Engineer: The target is a DUF2969 family protein from Ligilactobacillus: MSKKDKNIQITEREKMVDGKLISELVTARGDVIGTVLENEARFKAVLPEGEDFVLPTREEAYGCILREYHLHHG

The starting antibody Fv, numbered sequentially along each chain, is: VH: QVQLVQSGSEVKKPGASVTVSCKASGYTFTDFSIHWVRQAPGQGLEWIGWISPELGDTNYGQKFEDRVSMTRETSISTAYMELRSLRSDDTAVYYCLTRIHYGETYREYWGQGTLVTVSS VL: DIQMTQSPSTLSASVGDRVTITCRASQTISSYLAWYQQKPGKAPNILIYKASNLANGVPARFSGGGSGTEFTLTISGLQPDDFATYYCQQSYRTPLTFGQGTKVEIK

Co-folded model of the target and the binder:
Amino acid sequence: MSKKDKNIQITEREKMVDGKLISELVTARGDVIGTVLENEARFKAVLPEGEDFVLPTREEAYGCILREYHLHHG
Amino acid sequence: QVQLVQSGSEVKKPGASVTVSCKASGYTFTDFSIHWVRQAPGQGLEWIGWISPELGDTNYGQKFEDRVSMTRETSISTAYMELRSLRSDDTAVYYCLTRIHYGETYREYWGQGTLVTVSS
Amino acid sequence: DIQMTQSPSTLSASVGDRVTITCRASQTISSYLAWYQQKPGKAPNILIYKASNLANGVPARFSGGGSGTEFTLTISGLQPDDFATYYCQQSYRTPLTFGQGTKVEIK
């Protein structure tokens, strides 16, 4: 069993809700593992457990979601 | 100065409903979820659920799902928790709280608590 | 649901003592564990988040340890202000759940 068997394909699914751009990070199976909301140079990572993180870049918000996902599944 | 200020204590009869408010100040209200927790007299803490103020989505503990509604009014930075079909074992102090993550910085703030007494 | 069990339920100690409270989860919660202190008539105050991180403004005599299913809160050199009830809480999976509490009282 290789360590690569624990890596998953994560894709981004964008939509507009109430005038806000929302990016859902989803697994190949369609499970949403976190959401990024963007509002004027601020990015919010939203986790399924109700914890939110405000970060200065989109990359940091995505990284936060991936880190938390791996901690729950690593 | 972050602050969560809750509405005053309430006395209710069994079968009634109660709504507790939680007004936030000192941070961007829509950035962070509001959690609701209760504590019966002389007892431990019990999580009820959370609301995300930005989109209004909620997550309720299964025990409360049929009786609780969490809402918010973003224009006045206020969260609300309604508990319906009250019973005497719903007598408790109800708290709101928020968990604030800016980058690596973590802060947590609790409201002062709202006593709800359910008695005939 | 993840059950959180604290031990002991009550602990008698003197000023200057080193005390340890244990919290056990019914399944792994990784490091998603917080510790709270509560005094009568007051809201709980966060002490430790993510198992071992000292919350802002909390004295260094408080420390947290553990991961997975077994966690500890340690108070090194107990002070009069530390006589209170302590709760652990997991944030690994909803519903979020608390331990039943540990009352630390003066011997």

Analyst: Every structure and binding outcome here is a prediction, with no measurement behind it.

Engineer: Light-chain Y32 hydrogen-bonds to target E68 and rests against E68, L71 and H72. Is the binder with Y32F predicted to be weaker or stronger?

Analyst: Neither, so the working design stays as it is. Phenylalanine loses the hydrogen bond but lies against the same helical residues, which suggests the hydroxyl is dispensable while the ring remains.

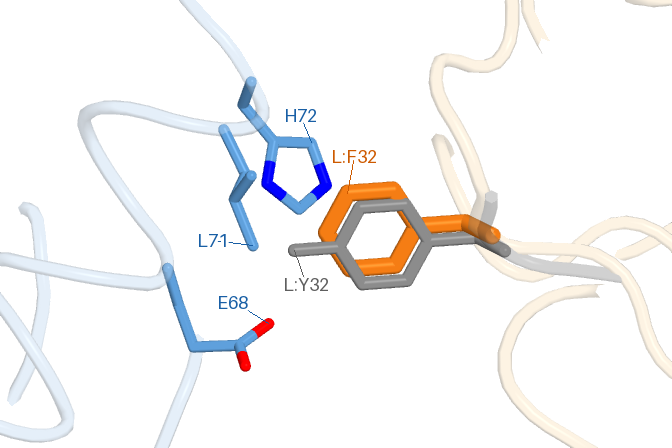
Light-chain Y32F beside target E68, L71 and H72, with the old side chain gray, the new one orange and target residues blue. Each close-up shows one of several predicted models, with close polar atoms joined by dashes; the description keeps to bonds found in a majority of the models.

Engineer: Heavy-chain D31 forms a salt bridge with target R42, bonds to K44 through its backbone and contacts V54. Heavy-chain N59 and light-chain S91 graze target P48 and E49, respectively. Is heavy-chain D31E+N59M with light-chain S91R a stronger or weaker binder than the working design?

Analyst: Weaker, by prediction. Heavy-chain E31 keeps the R42 and K44 links but leaves V54, and the other new residues only skim the target. Heavy-chain H35 gains a hold on target G50, while heavy-chain E54 loses its bridge to target K44 and heavy-chain H101 loses target E51 and D52. Those losses may explain the decline, but no single substitution can be blamed.

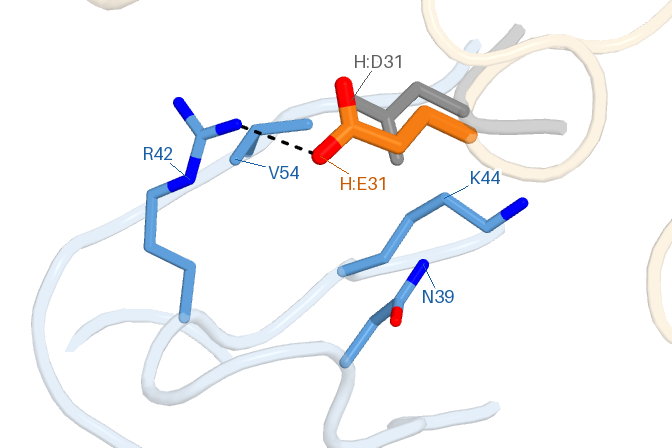
Heavy-chain D31E with target N39, R42, K44 and V54.

Engineer: Light-chain K50 makes a salt bridge with target E68. How does predicted binding shift, if at all, with K50A?

Analyst: It doesn't shift. Alanine has no lasting contact with the target, and heavy-chain W50 loses its bond to the target E49 backbone. The bridge seems to add little, perhaps because water competes for those charges. Lysine stays.

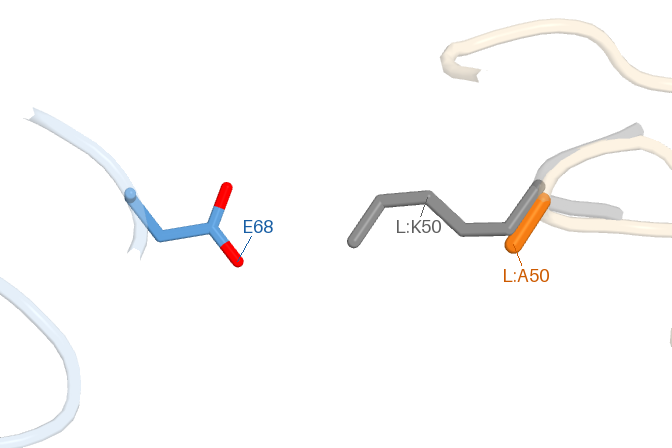
Light-chain K50A with target E68.

Engineer: Heavy-chain D31 engages target R42, K44 and V54. Heavy-chain E54 bridges to target K44 and lies against K20 and L37, while light-chain R93 brushes target E49. What is heavy-chain D31I+E54W with light-chain R93Y likely to do to binding?

Analyst: Likely diminish it greatly. The mutant has no reliably modelled placement on the target. Replacing acids with hydrophobic groups beside a basic patch is a plausible cause, though the substitutions aren't separated.

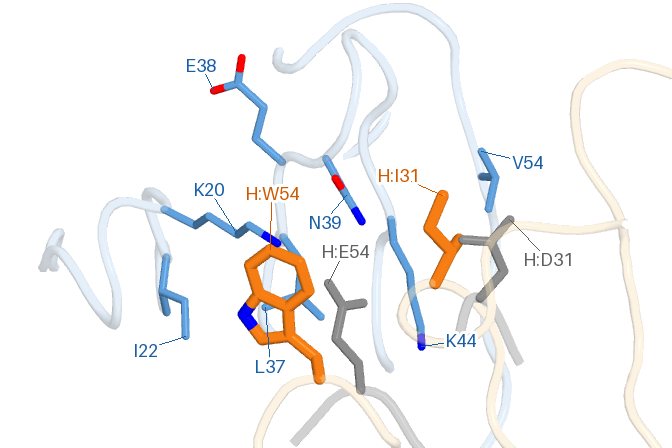
Heavy-chain E54W and D31I with target residues including K20, L37, K44 and V54.

Engineer: Heavy-chain N59 only just reaches target P48. What happens to binding when the binder carries N59L?

Analyst: It probably stays level, and asparagine remains. Leucine touches that proline just as lightly, so the added hydrophobicity apparently finds little to bury.

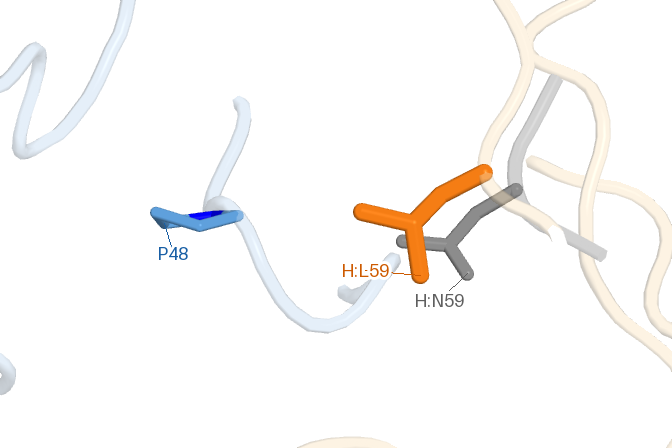
Heavy-chain N59L with target P48.

Engineer: Heavy-chain Y102, in CDR-H3, sits against target V54. Weaker or stronger with Y102R?

Analyst: Stronger in the prediction, and this becomes the working design. Arginine itself hardly meets V54. Elsewhere, heavy-chain E54 gains a salt bridge with target R42 and stops resting against K20. The benefit may be indirect, since the arginine's own contacts don't explain it.

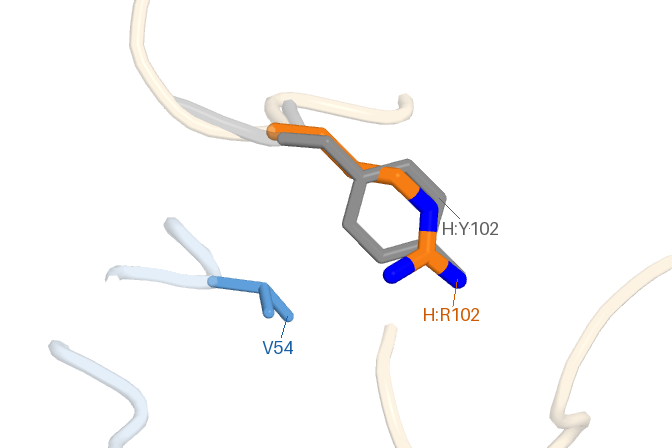
Heavy-chain Y102R with target V54.

Engineer: Heavy-chain S33 hydrogen-bonds to target D52 and the G50 backbone. Heavy-chain E54 now bridges to target R42 and K44, with contacts to K20 and L37, and light-chain Y92 bonds to and leans on target H72. Is heavy-chain S33L+E54W with light-chain Y92S stronger or weaker than the working design?

Analyst: It is predicted to be far weaker, with no dependable bound arrangement. Leucine lacks serine's hydroxyl, tryptophan lacks glutamate's charge, and serine offers H72 no ring. Any of these could contribute.

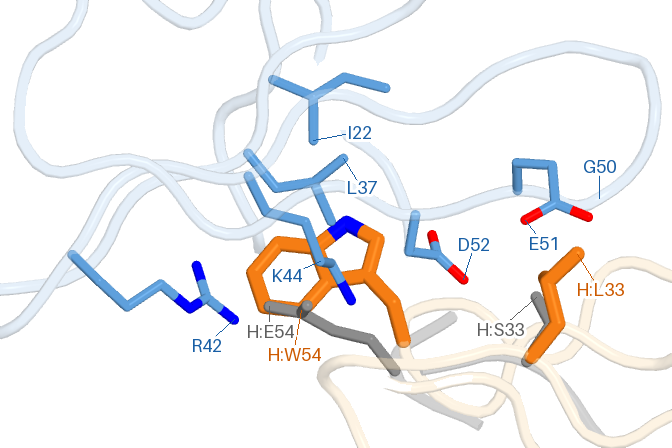
Heavy-chain E54W and S33L laid onto the earlier design's pose, with target residues including R42, K44, G50 and D52.

Engineer: Heavy-chain L55 nestles against target V17, I22 and L37. Heavy-chain R99 bridges to target E51, and heavy-chain H101 bonds to E51, contacts D52 and F53, and pairs backbones with V54. How does binding shift with heavy-chain L55F+R99K+H101M?

Analyst: It shifts sharply downward in the prediction, and the complex can't be modelled with confidence. The mutant alters a hydrophobic contact and the side chains holding target E51 together, so the cause could lie in either place.

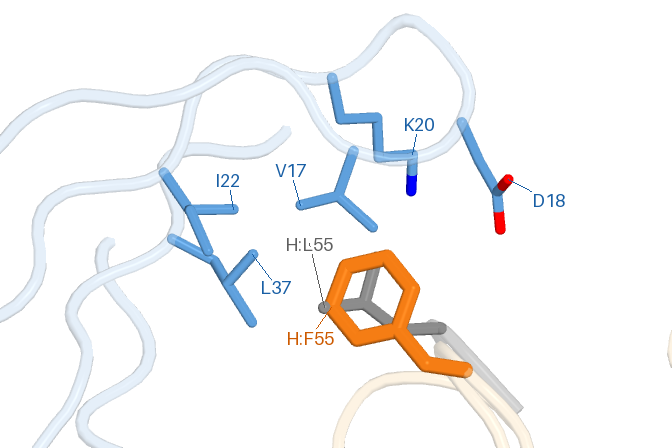
Heavy-chain L55F with target V17, D18, K20, I22 and L37.

Engineer: Light-chain S30 makes glancing contact with target L71. What is S30N likely to do?

Analyst: Likely nothing, so serine stays. Asparagine hydrogen-bonds to the backbones of target L71 and H72, near the end of the helix. Those bonds may simply replace ones made with water.

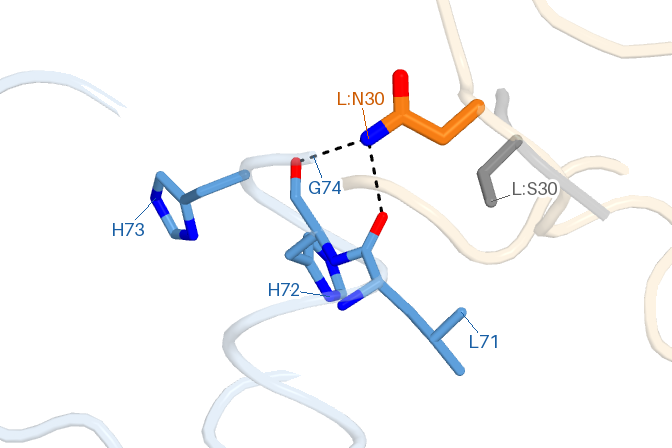
Light-chain S30N with target L71, H72, H73 and G74.

Engineer: Heavy-chain H101 bonds to target E51, lies along D52 and F53, and pairs with the V54 backbone. What happens with H101Y alone?

Analyst: Binding probably deteriorates badly. No trustworthy complex emerges, so there are no new contacts to read. I infer that the longer tyrosine fits poorly where the compact histidine meets the target strand.

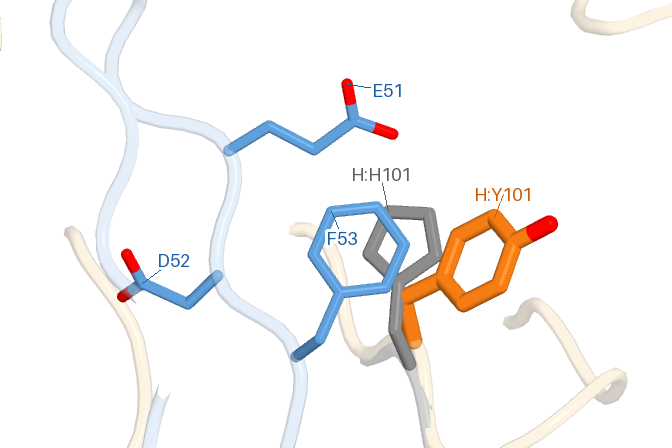
Heavy-chain H101Y with target E51, D52 and F53.

Engineer: Light-chain Y92, in CDR-L3, rests on target H72, with hydrogen bonds involving each residue's backbone. Weaker or stronger with Y92H?

Analyst: Stronger, as modelled, and it joins heavy-chain Y102R in the working design. Histidine keeps the ring contact and the bond from its own backbone, but now bonds to the H72 side chain instead of the H72 backbone. That polar match may be the advantage, even though heavy-chain W50 loses its bond to target E49.

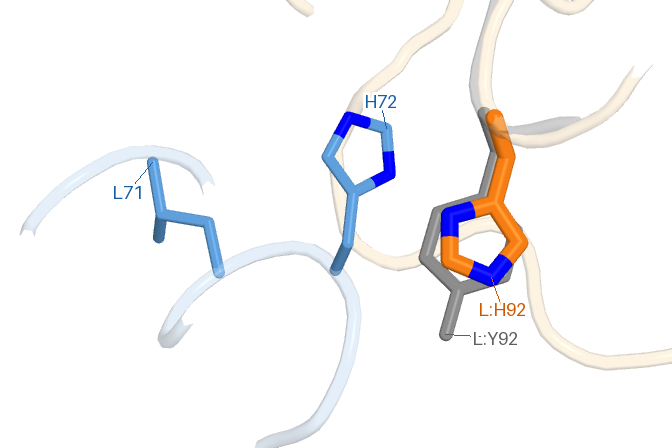
Light-chain Y92H with target L71 and H72.

Engineer: Light-chain S30 now hydrogen-bonds to the target L71 backbone. Is S30I stronger or weaker than the working design?

Analyst: Weaker, according to the prediction. Isoleucine trades that bond for nonpolar contact with target L71 and H72. Heavy-chain W50 regains its bond to target E49, but light-chain Y32 no longer lies against target E68. Given that asparagine is tolerated, this helix end seems to prefer a polar partner.

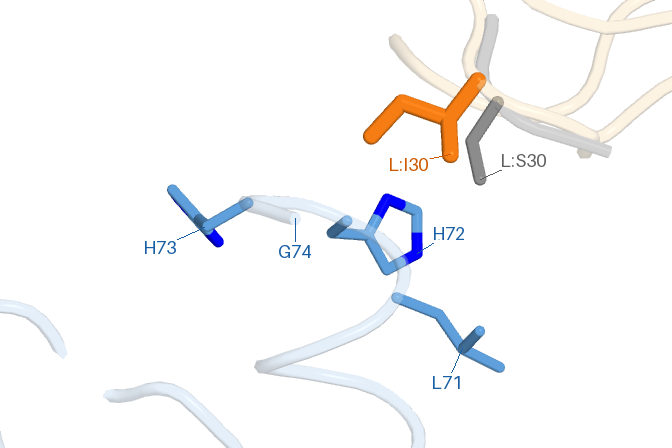
Light-chain S30I with target L71, H72, H73 and G74.

Engineer: Heavy-chain H101 still engages the target from E51 through V54. How does binding shift with H101W?

Analyst: Far downward, in the prediction. Tryptophan keeps histidine's contacts and also presses on target E51, while heavy-chain E54 loses its bridge to target R42. The contacts don't account for so large a drop. As with tyrosine, a bigger ring may strain the fit.

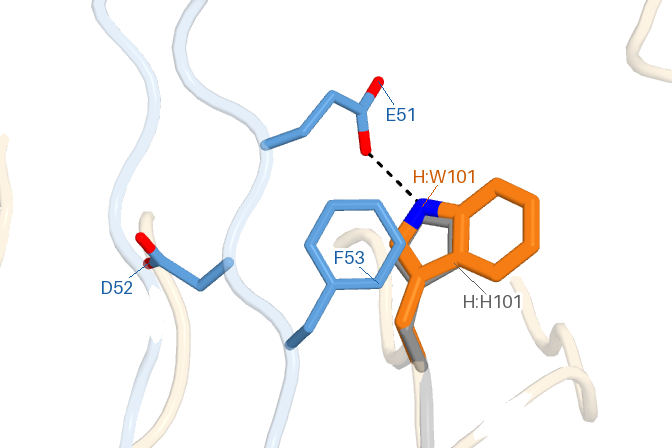
Heavy-chain H101W with target E51, D52 and F53.

Engineer: Heavy-chain L55, in CDR-H2, touches target V17 and L37. What is L55Y likely to do?

Analyst: Likely diminish binding severely. Tyrosine reaches the same residues, but heavy-chain D31 loses its backbone bond to target K44, and heavy-chain E54 its bridge to target R42. The patch may suit leucine's size and shape, with a ring unsettling the neighbors.

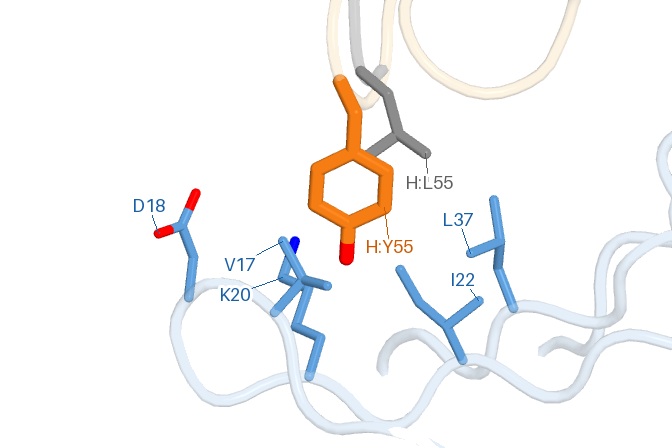
Heavy-chain L55Y with target V17, D18, K20, I22 and L37.

Engineer: Heavy-chain L55 contacts target V17 and L37, heavy-chain R99 bridges to target E51, and light-chain R93 skims target H72. What happens with heavy-chain L55R+R99S and light-chain R93L?

Analyst: Binding probably deteriorates drastically, and the binder's modelled position becomes uncertain. A charge facing the hydrophobic patch and the removal of a partner for E51 are both plausible causes, but this mutant can't distinguish them.

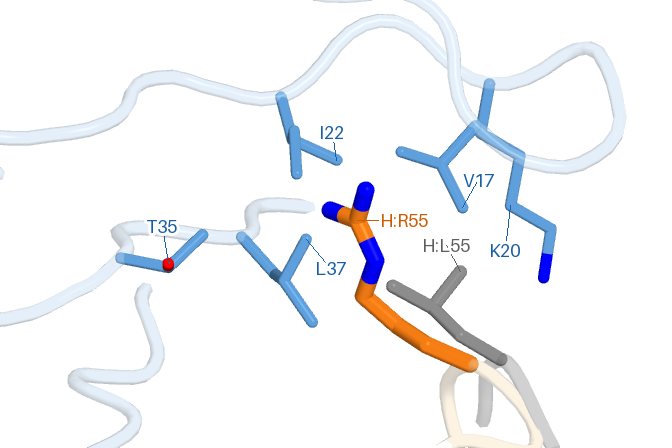
Heavy-chain L55R laid onto the earlier design's pose, with target V17, K20, I22, T35 and L37.

Engineer: Heavy-chain R102, light-chain R93 and light-chain T94 lightly touch target V54, H72 and E49, respectively. Weaker or stronger with heavy-chain R102L and light-chain R93K+T94Q?

Analyst: Weaker, as computed. Leucine settles against V54, the new lysine makes no steady contact, and glutamine grazes target P48 and E49. Light-chain K50 picks up target L71, while heavy-chain E54 loses target R42. Giving up the helpful heavy-chain arginine may matter, though its share isn't isolated.

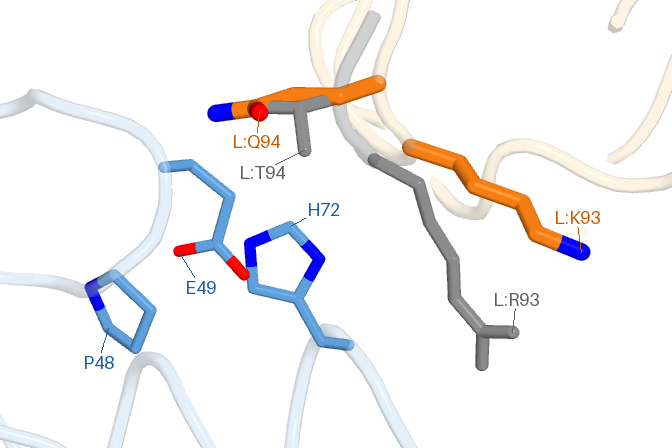
Light-chain T94Q and R93K with target P48, E49 and H72.

Engineer: Heavy-chain I100 and light-chain L96 have no stable target contact, and light-chain S30 bonds to the target L71 backbone. Is heavy-chain I100Q with light-chain S30N+L96W stronger or weaker than the working design?

Analyst: Stronger by prediction, and all three are carried forward. Tryptophan bonds to the target E49 backbone and covers G50 and E51, asparagine bonds to the target L71 and H72 backbones, and glutamine stays clear. Heavy-chain H35 also engages target G50.

Against that, heavy-chain D31, S33 and E54 lose bonds to target K44, G50 and R42, respectively, and heavy-chain R102 comes near the like-charged R42. Since S30N alone is neutral in an earlier design, tryptophan filling space is an attractive explanation, but an unproven one.

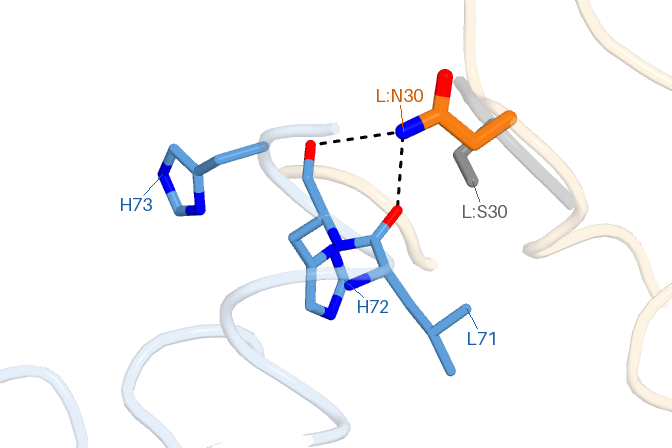
Light-chain S30N with target L71, H72 and H73.

Engineer: Heavy-chain T105 has no persistent contact with the target. How does binding shift with T105N?

Analyst: It isn't predicted to shift, so threonine stays. Asparagine doesn't engage the target either. Heavy-chain R102 is no longer close to target R42, with no evident benefit.

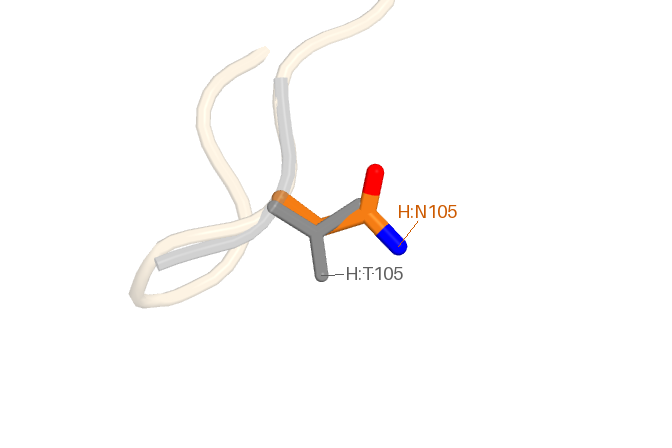
Heavy-chain T105N, with no target residue near enough to draw.

Engineer: Which design is best overall?

Analyst: The one with heavy-chain I100Q+Y102R and light-chain S30N+Y92H+L96W. It has a confidently modelled interface and is predicted to bind far better than the start: VH: QVQLVQSGSEVKKPGASVTVSCKASGYTFTDFSIHWVRQAPGQGLEWIGWISPELGDTNYGQKFEDRVSMTRETSISTAYMELRSLRSDDTAVYYCLTRQHRGETYREYWGQGTLVTVSS VL: DIQMTQSPSTLSASVGDRVTITCRASQTINSYLAWYQQKPGKAPNILIYKASNLANGVPARFSGGGSGTEFTLTISGLQPDDFATYYCQQSHRTPWTFGQGTKVEIK

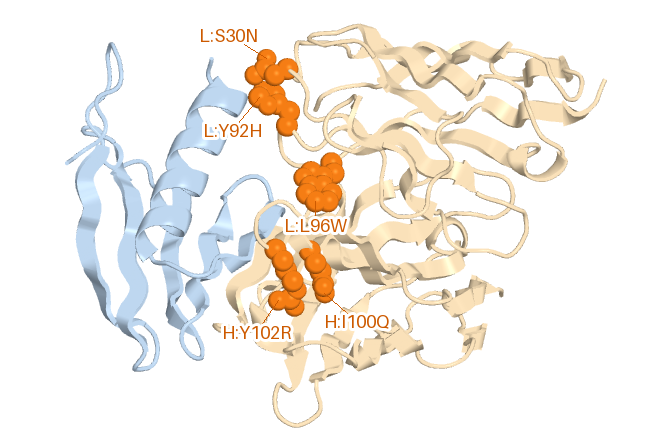
The final complex, with the target pale blue, the binder pale orange and side chains that differ from the start as orange spheres.

Engineer: What does this target want from a binder?

Analyst: The predictions favor a close polar fit along target E49 to V54. Heavy-chain H101 and G103 pair with the V54 backbone, heavy-chain H101 and R99 hold E51, and the small heavy-chain S33 bonds to D52. Light-chain W96 and heavy-chain H35 cover G50, though their individual value is untested.

They also favor leucine at heavy-chain 55 against target V17, I22 and L37, and arginine at heavy-chain 102, for unclear reasons. Acids at heavy-chain 31 and 54 complement target R42 and K20, although the evidence for keeping them comes only from combined substitutions. At the target helix, the preference is for histidine at light-chain 92 and a small polar residue at light-chain 30, while tyrosine and phenylalanine serve equally at light-chain 32.

The predictions argue against larger rings at heavy-chain 101 and 55, and against isoleucine at light-chain 30. They also discourage judging by added bonds alone: near target E68 to H72, a polar contact can come or go with no change in expected binding.